# Fitting an antibody to the 3' DNA-binding domain of primosomal protein N'

Our target was a protein from unclassified Betaproteobacteria, annotated as containing the 3' DNA-binding domain of primosomal protein N'. The sequence used may be just one domain of it. The binder was an antibody Fv, with a heavy chain (HC) and a light chain (LC).

Target: MFTLEIGQELEFIEPTHTEDGVLIPKGTRVRVGFIMPELLESNVTLVVLSGKLPETLTVPRHIVTVHCRPIQKAG

Starting design: VH: EVQLLESGGGLVQPGGSLRLSCAASGFIFRTYAMSWVRQAPGKGLEWVSAISGREGNTYYADSVKGRFTISRDNSKNTLYLQMNSLRAEDTAVYYCAKDEGFFDYWGQGTLVTVSS VL: DIQMTQSPSSLSASVGDRVTITCRASQSIGLYLNWYQQKPGKAPKLLIYAADILESGVPSRFSGSGSGTDFTLTISSLQPEDFATYYCQQAGNSFLYTFGQGTKVEIK

Numbering runs sequentially along each chain, following no antibody scheme, and residues without HC or LC belong to the target. Every structure and every verdict on binding here came from prediction, with nothing measured.

The site combined strand residues, including F34, T45 and T58, with loops bearing I6, E19 and the stretch from M36 to S42. At the start, CDR-H3 lay over the strands, CDR-H2 met the acidic loops, and the light chain gathered around I6 and F34. Each candidate was built on the best design so far, the baseline, and compared with it.

## HC D99W and HC F102A

We began in CDR-H3, where HC D99 grazed M36 and HC F102 rested against F34 and T45. This candidate ranked far lower, and the model could not place it with confidence. Removing the ring may have left a hollow, or the tryptophan may have crowded the loop.

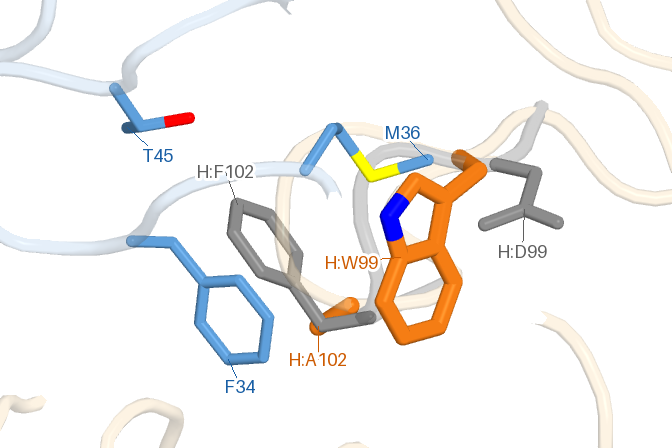
HC D99W and HC F102A are overlaid on the baseline pose near F34, M36 and T45, with old side chains gray, new ones orange and target residues blue. Each close-up shows one of several predicted models, with close polar atoms joined by dashes; only those that persist from model to model count as bonds in the text.

## HC G53I and HC F102P

HC G53, in CDR-H2, only brushed E38, and its replacement was paired with another at the HC F102 ring. By the model, the result was less likely to bind. The antibody took a different pose, with HC I53 against H17 and HC P102 against K26. Both replacements restrict the backbone, which may have disfavored the original fit.

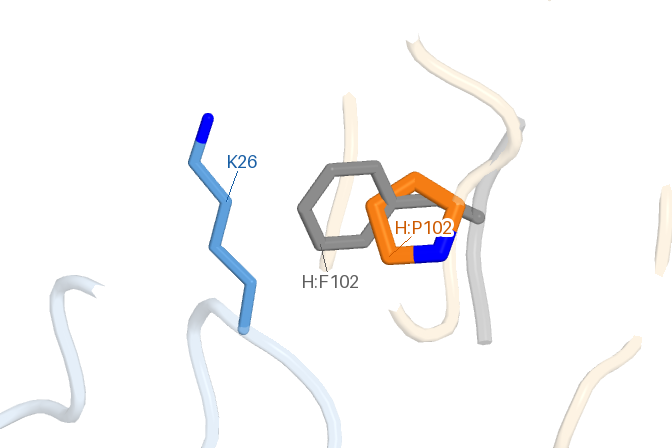
HC F102P is shown near K26, with the old binder overlaid on the new pose.

## LC L31I and LC I53S

LC L31 in CDR-L1 touched I6, while LC I53 in CDR-L2 covered R31, G33 and V47. Together the replacements ranked much lower, and no reliable pose emerged. Serine offers little nonpolar surface, and isoleucine branches closer to the backbone than leucine, so either could have spoiled the packing.

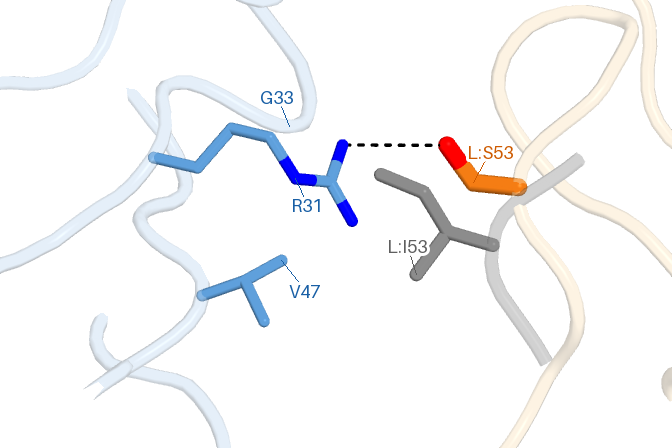
LC I53S is shown with R31, G33 and V47.

## HC E100T and HC G101M

Back in CDR-H3, HC E100 hydrogen-bonded to T45 and T58, and HC G101 sat at the edge of F34 and M36. The ranking fell sharply. No dependable pose remained to inspect, but threonine may have been too short to reach those hydroxyls, or methionine too big for a glycine's space.

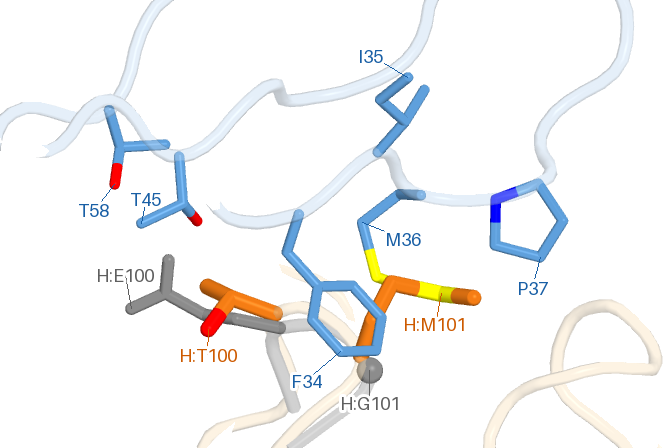
HC E100T and HC G101M are overlaid on the baseline pose among F34, I35, M36, P37, T45 and T58.

## HC F102W

Here the ring lying on F34 and T45 was enlarged, with nothing else changed. The model judged this candidate far less likely to bind and gave it no trustworthy pose. Tryptophan's fused rings probably exceeded the available room.

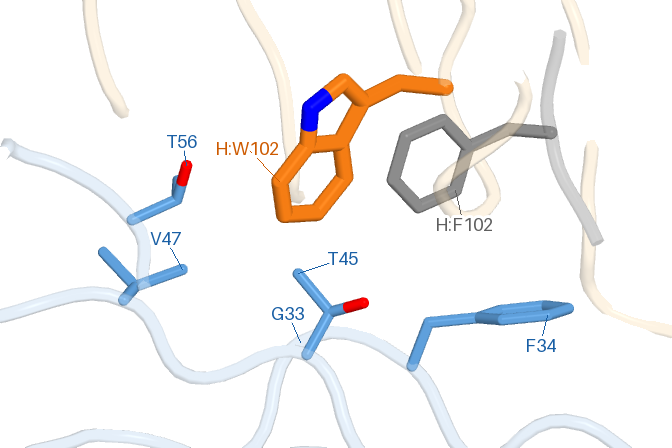
HC F102W is shown beside G33, F34, T45, V47 and T56.

## HC E55I and HC F102Y

HC E55, in CDR-H2, touched L40 and hydrogen-bonded to the backbone of L40 and E41, but sat near the like charge of E38. HC F102 again had its place on F34 and T45. The pair ranked higher and became the baseline.

HC Y102 kept the packing and added a hydrogen bond to T45, while HC I55 only skimmed E38 and E41. Nearby, HC N57 gained a hydrogen bond to E38, and HC R54 one to the E41 backbone. Relief of charge repulsion and the new hydroxyl were both plausible contributors, and neither was tested alone.

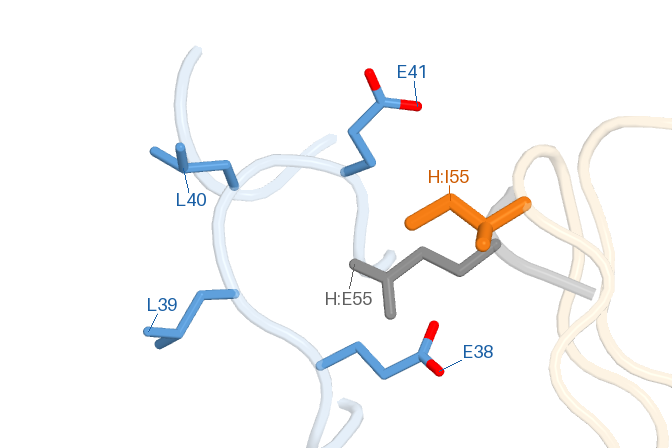
HC E55I is shown beside E38, L39, L40 and E41.

## LC S94P

LC S94, in CDR-L3, had only glancing contact with P37. With proline there, the candidate ranked lower, even though the new ring packed against P37. That contact did not explain the drop; a stiffened loop may have been the cost.

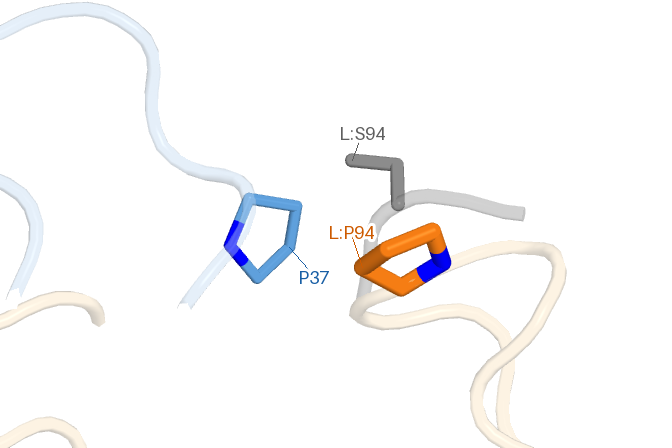
LC S94P is shown next to P37.

## HC Y32S and LC Y32P

Each chain had a tyrosine in its first CDR: HC Y32 leaned on T58, and LC Y32 on I6 and F34. Replacing both made binding less likely, by the model.

HC S32 held no steady contact, while LC P32 still reached I6 and F34. HC Y59 picked up L39 and L40, but hydrogen bonds to N43, E38 and E41 disappeared. The smaller side chains perhaps let the antibody slip.

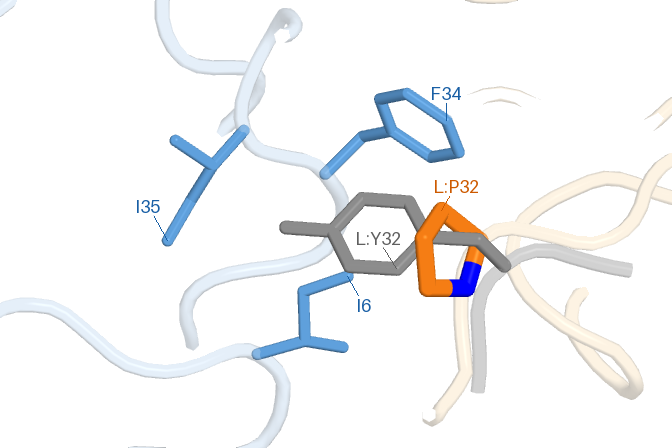
LC Y32P is shown with I6, F34 and I35.

## HC T31D and LC L31I

HC T31, in CDR-H1, hydrogen-bonded through its backbone to N43, and LC L31 lay against I6. This candidate came out far lower, with its placement uncertain. An aspartate near E19 could have been repelled. However, LC L31I had now appeared in both this and an earlier steep drop, so it was also a suspect.

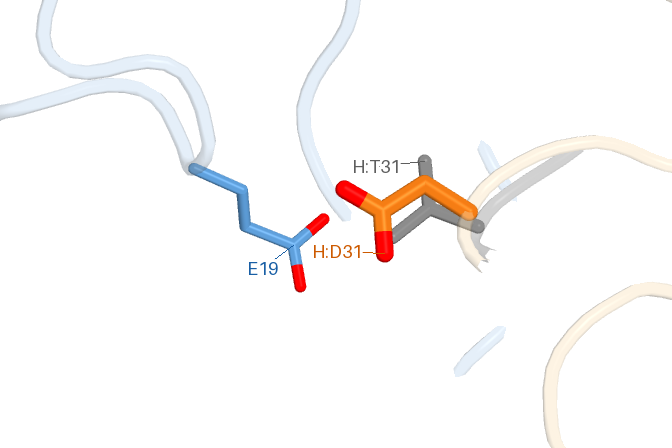
HC T31D is overlaid on the baseline pose near E19.

## HC Y32R and HC E100Q

Both positions addressed T58, HC Y32 by packing and HC E100 by a hydrogen bond. The model rated this candidate more likely to bind, and both replacements were carried forward.

HC R32 still packed on T58, and HC Q100 bonded to T45 as well as T58. Some contacts went, including a salt bridge from LC D52 to R31. Glutamine keeps glutamate's reach and can both donate and accept hydrogen bonds. The pair also made the binder more positive, which may have suited this acidic target, though the credit could not be divided.

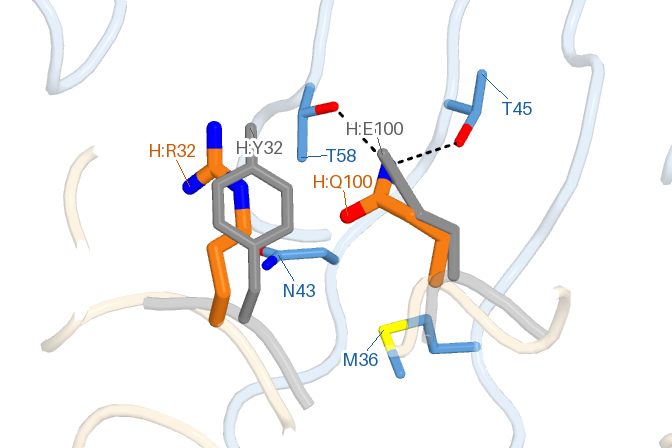
HC E100Q and HC Y32R are shown with M36, N43, T45 and T58.

## HC Q100Y and LC Y97F

HC Q100 now linked T45 and T58, while LC Y97 in CDR-L3 lightly touched M36 and P37. These replacements sent the ranking far lower and left no convincing pose. A rigid ring probably could not reproduce glutamine's bonds, although the lost LC Y97 hydroxyl may have mattered too.

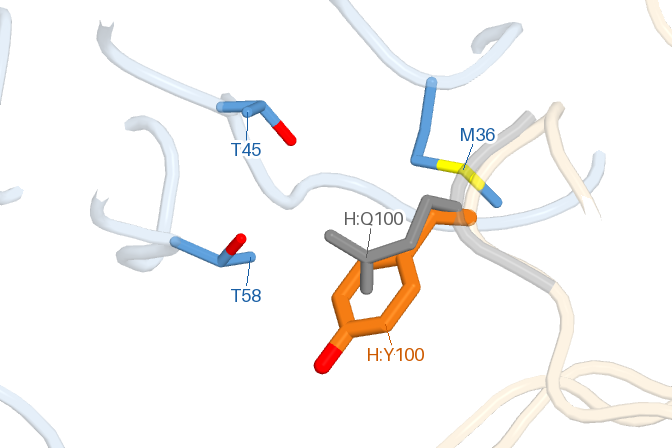
HC Q100Y is shown among M36, T45 and T58.

## LC A50P and LC Y97W

LC A50, in CDR-L2, nestled against I6 and F34, and LC Y97 still skirted M36 and P37. By the model, this candidate was much less likely to bind.

Yet LC P50 kept its partners, LC W97 packed on P37 and L40, and HC A33 and HC S52 reached L40. HC R54 lost contacts with E41, and LC F95 left M36. The contacts gave no clear explanation; strain from proline or tryptophan was one possibility.

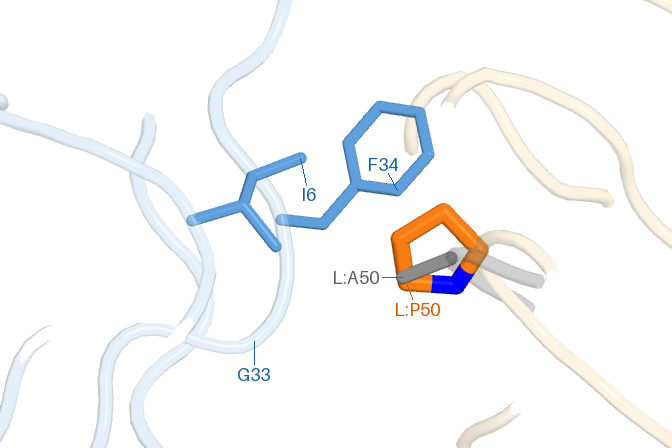
LC A50P is shown beside I6, G33 and F34.

## LC Y32M

LC Y32 spanned I6, F34 and I35. Methionine alone was enough to rank the candidate far lower, and no pose was credible. This patch seemed to prefer a broad, rigid ring, since neither a flexible chain nor the earlier proline had matched tyrosine.

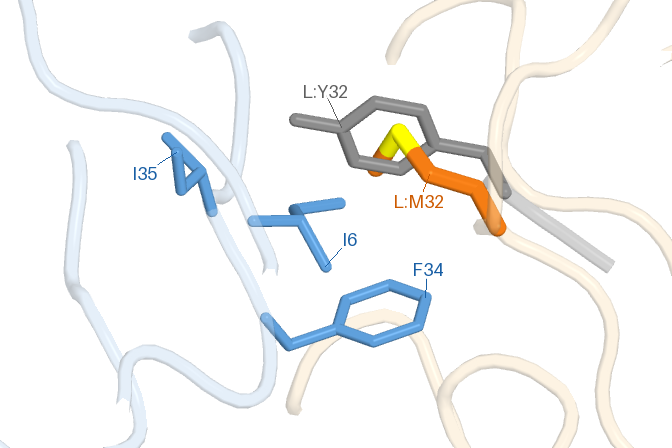
LC Y32M is shown against I6, F34 and I35.

## LC N93G

LC N93, in CDR-L3, had no lasting contact with the target. The glycine candidate ranked higher and took over as the baseline.

LC G93 made no steady contact either. Instead, HC A33, HC A50 and HC S52 closed on L40, while HC R54 lost contacts with E41 and LC F95 left M36. Glycine may have let the loop relax. Much the same shift had accompanied the preceding proline and tryptophan pair, so those contacts alone could not explain the gain.

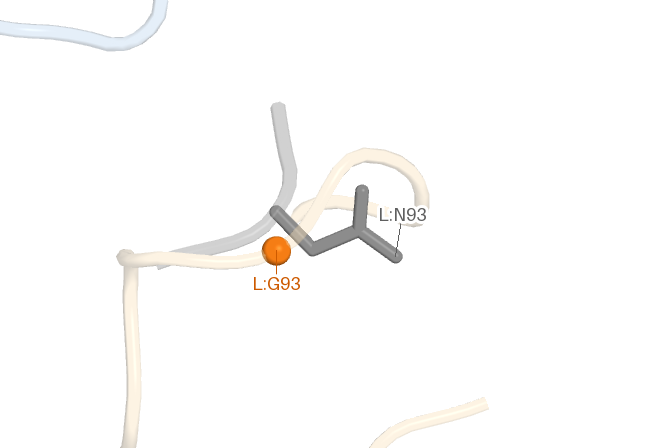
LC N93G is shown with no target residue close enough to draw.

## HC Y102F and LC A91Q

HC Y102 packed on F34 and T45 and hydrogen-bonded to T45, while LC A91 in CDR-L3 also met F34. Predicted binding became far less likely, and the model settled on no firm pose. Phenylalanine lacked the hydroxyl, but it had held a pose in the starting design, so crowding by glutamine may have contributed.

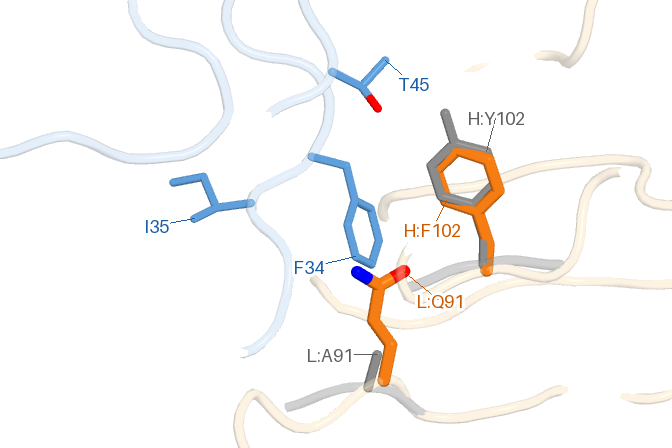
HC Y102F and LC A91Q are overlaid on the baseline pose near F34, I35 and T45.

## HC A33L and HC Y59H

HC A33, in CDR-H1, touched L40. HC Y59, in CDR-H2, packed on L39 and L40 and hydrogen-bonded to the L39 backbone. The candidate ranked far below the baseline and could not be placed reliably. Leucine may have taken the space L40 needed, while histidine had less reach than tyrosine.

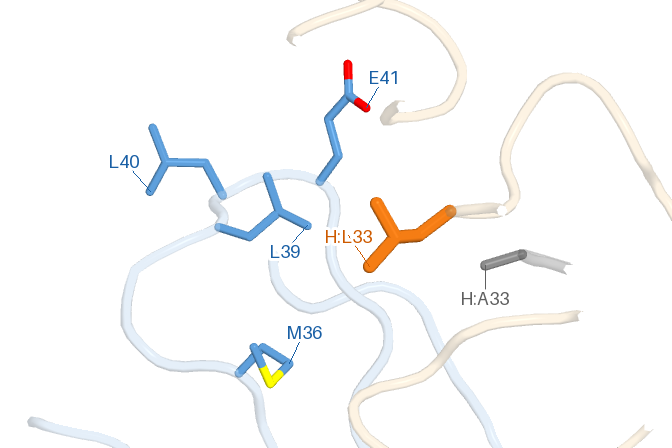
HC A33L is shown with M36, L39, L40 and E41.

## HC Y59M

This time the tyrosine holding L39 and L40 was replaced alone. The ranking was about level, so the baseline stayed. HC M59 barely reached L40, but HC S52 gained hydrogen bonds to E41 and the L40 backbone, and HC R54 packed on P60. Those gains may have offset the loss.

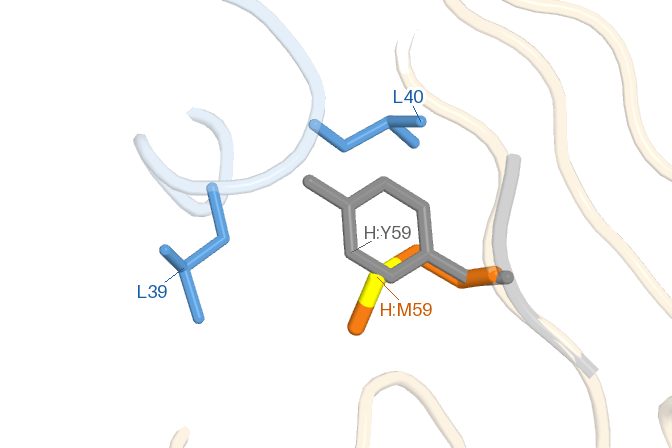
HC Y59M is shown next to L39 and L40.

## HC Y59L and HC Y102H

HC Y59 lay along L39 and L40, and HC Y102 engaged F34 and T45. The model found this candidate far less likely to bind.

HC L59 retained L40, and HC S52 and HC N57 gained hydrogen bonds to that loop. HC H102 kept only F34, and HC Q100 also lost its bond to T45. Because methionine had been tolerated at HC 59, losing T45 was the likelier cause, though histidine was never tested alone.

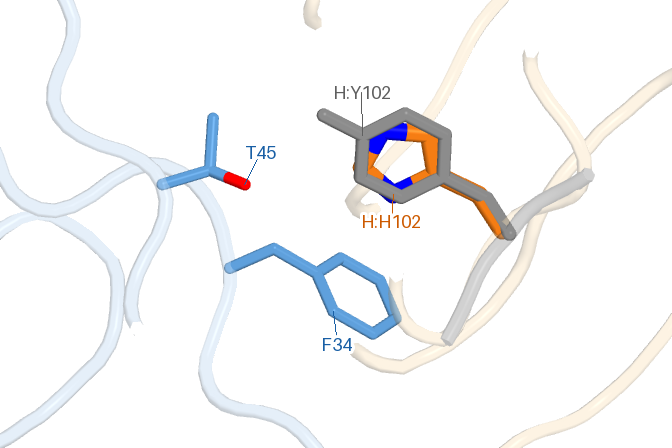
HC Y102H is shown with F34 and T45.

## What this target wants from a binder

The best design was the LC N93G candidate, which also carried HC Y32R, HC E55I, HC E100Q and HC F102Y. It ranked far higher than the start, with a confidently predicted interface.

Final design: VH: EVQLLESGGGLVQPGGSLRLSCAASGFIFRTRAMSWVRQAPGKGLEWVSAISGRIGNTYYADSVKGRFTISRDNSKNTLYLQMNSLRAEDTAVYYCAKDQGYFDYWGQGTLVTVSS VL: DIQMTQSPSSLSASVGDRVTITCRASQSIGLYLNWYQQKPGKAPKLLIYAADILESGVPSRFSGSGSGTDFTLTISSLQPEDFATYYCQQAGGSFLYTFGQGTKVEIK

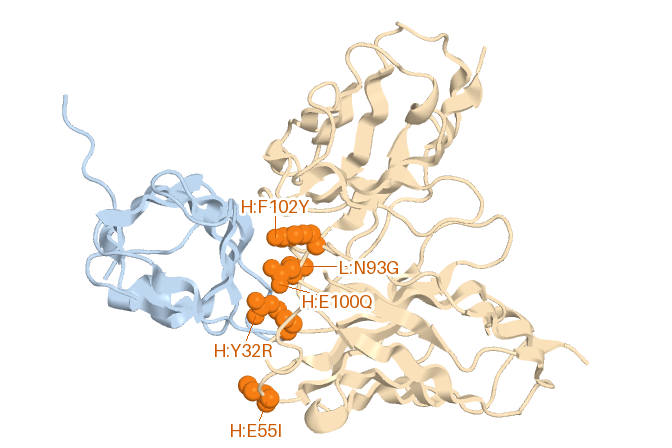
The whole final complex is shown with the target pale blue, the binder pale orange and side chains differing from the start as orange spheres.

The predictions favored a nonpolar surround for F34, with tyrosines at LC 32 and HC 102 and alanines retained at LC 50 and LC 91. At T45 and T58, they favored polar groups with the right reach: the HC Y102 hydroxyl and the HC Q100 amide.

Around the acidic site, they favored less negative charge, with arginine at HC 32, isoleucine at HC 55, and HC R54 forming salt bridges to E19 and E41. L40 sat against small residues at HC 33, HC 50 and HC 52, while HC 59 accepted tyrosine or methionine. Glycine was preferred at LC 93, away from the contact surface.

The predictions disfavored tryptophan at HC 102, methionine at LC 32 and proline at LC 94. Other loop prolines, and added bulk at the small positions around F34 and L40, also looked best avoided, although that evidence came only from paired replacements.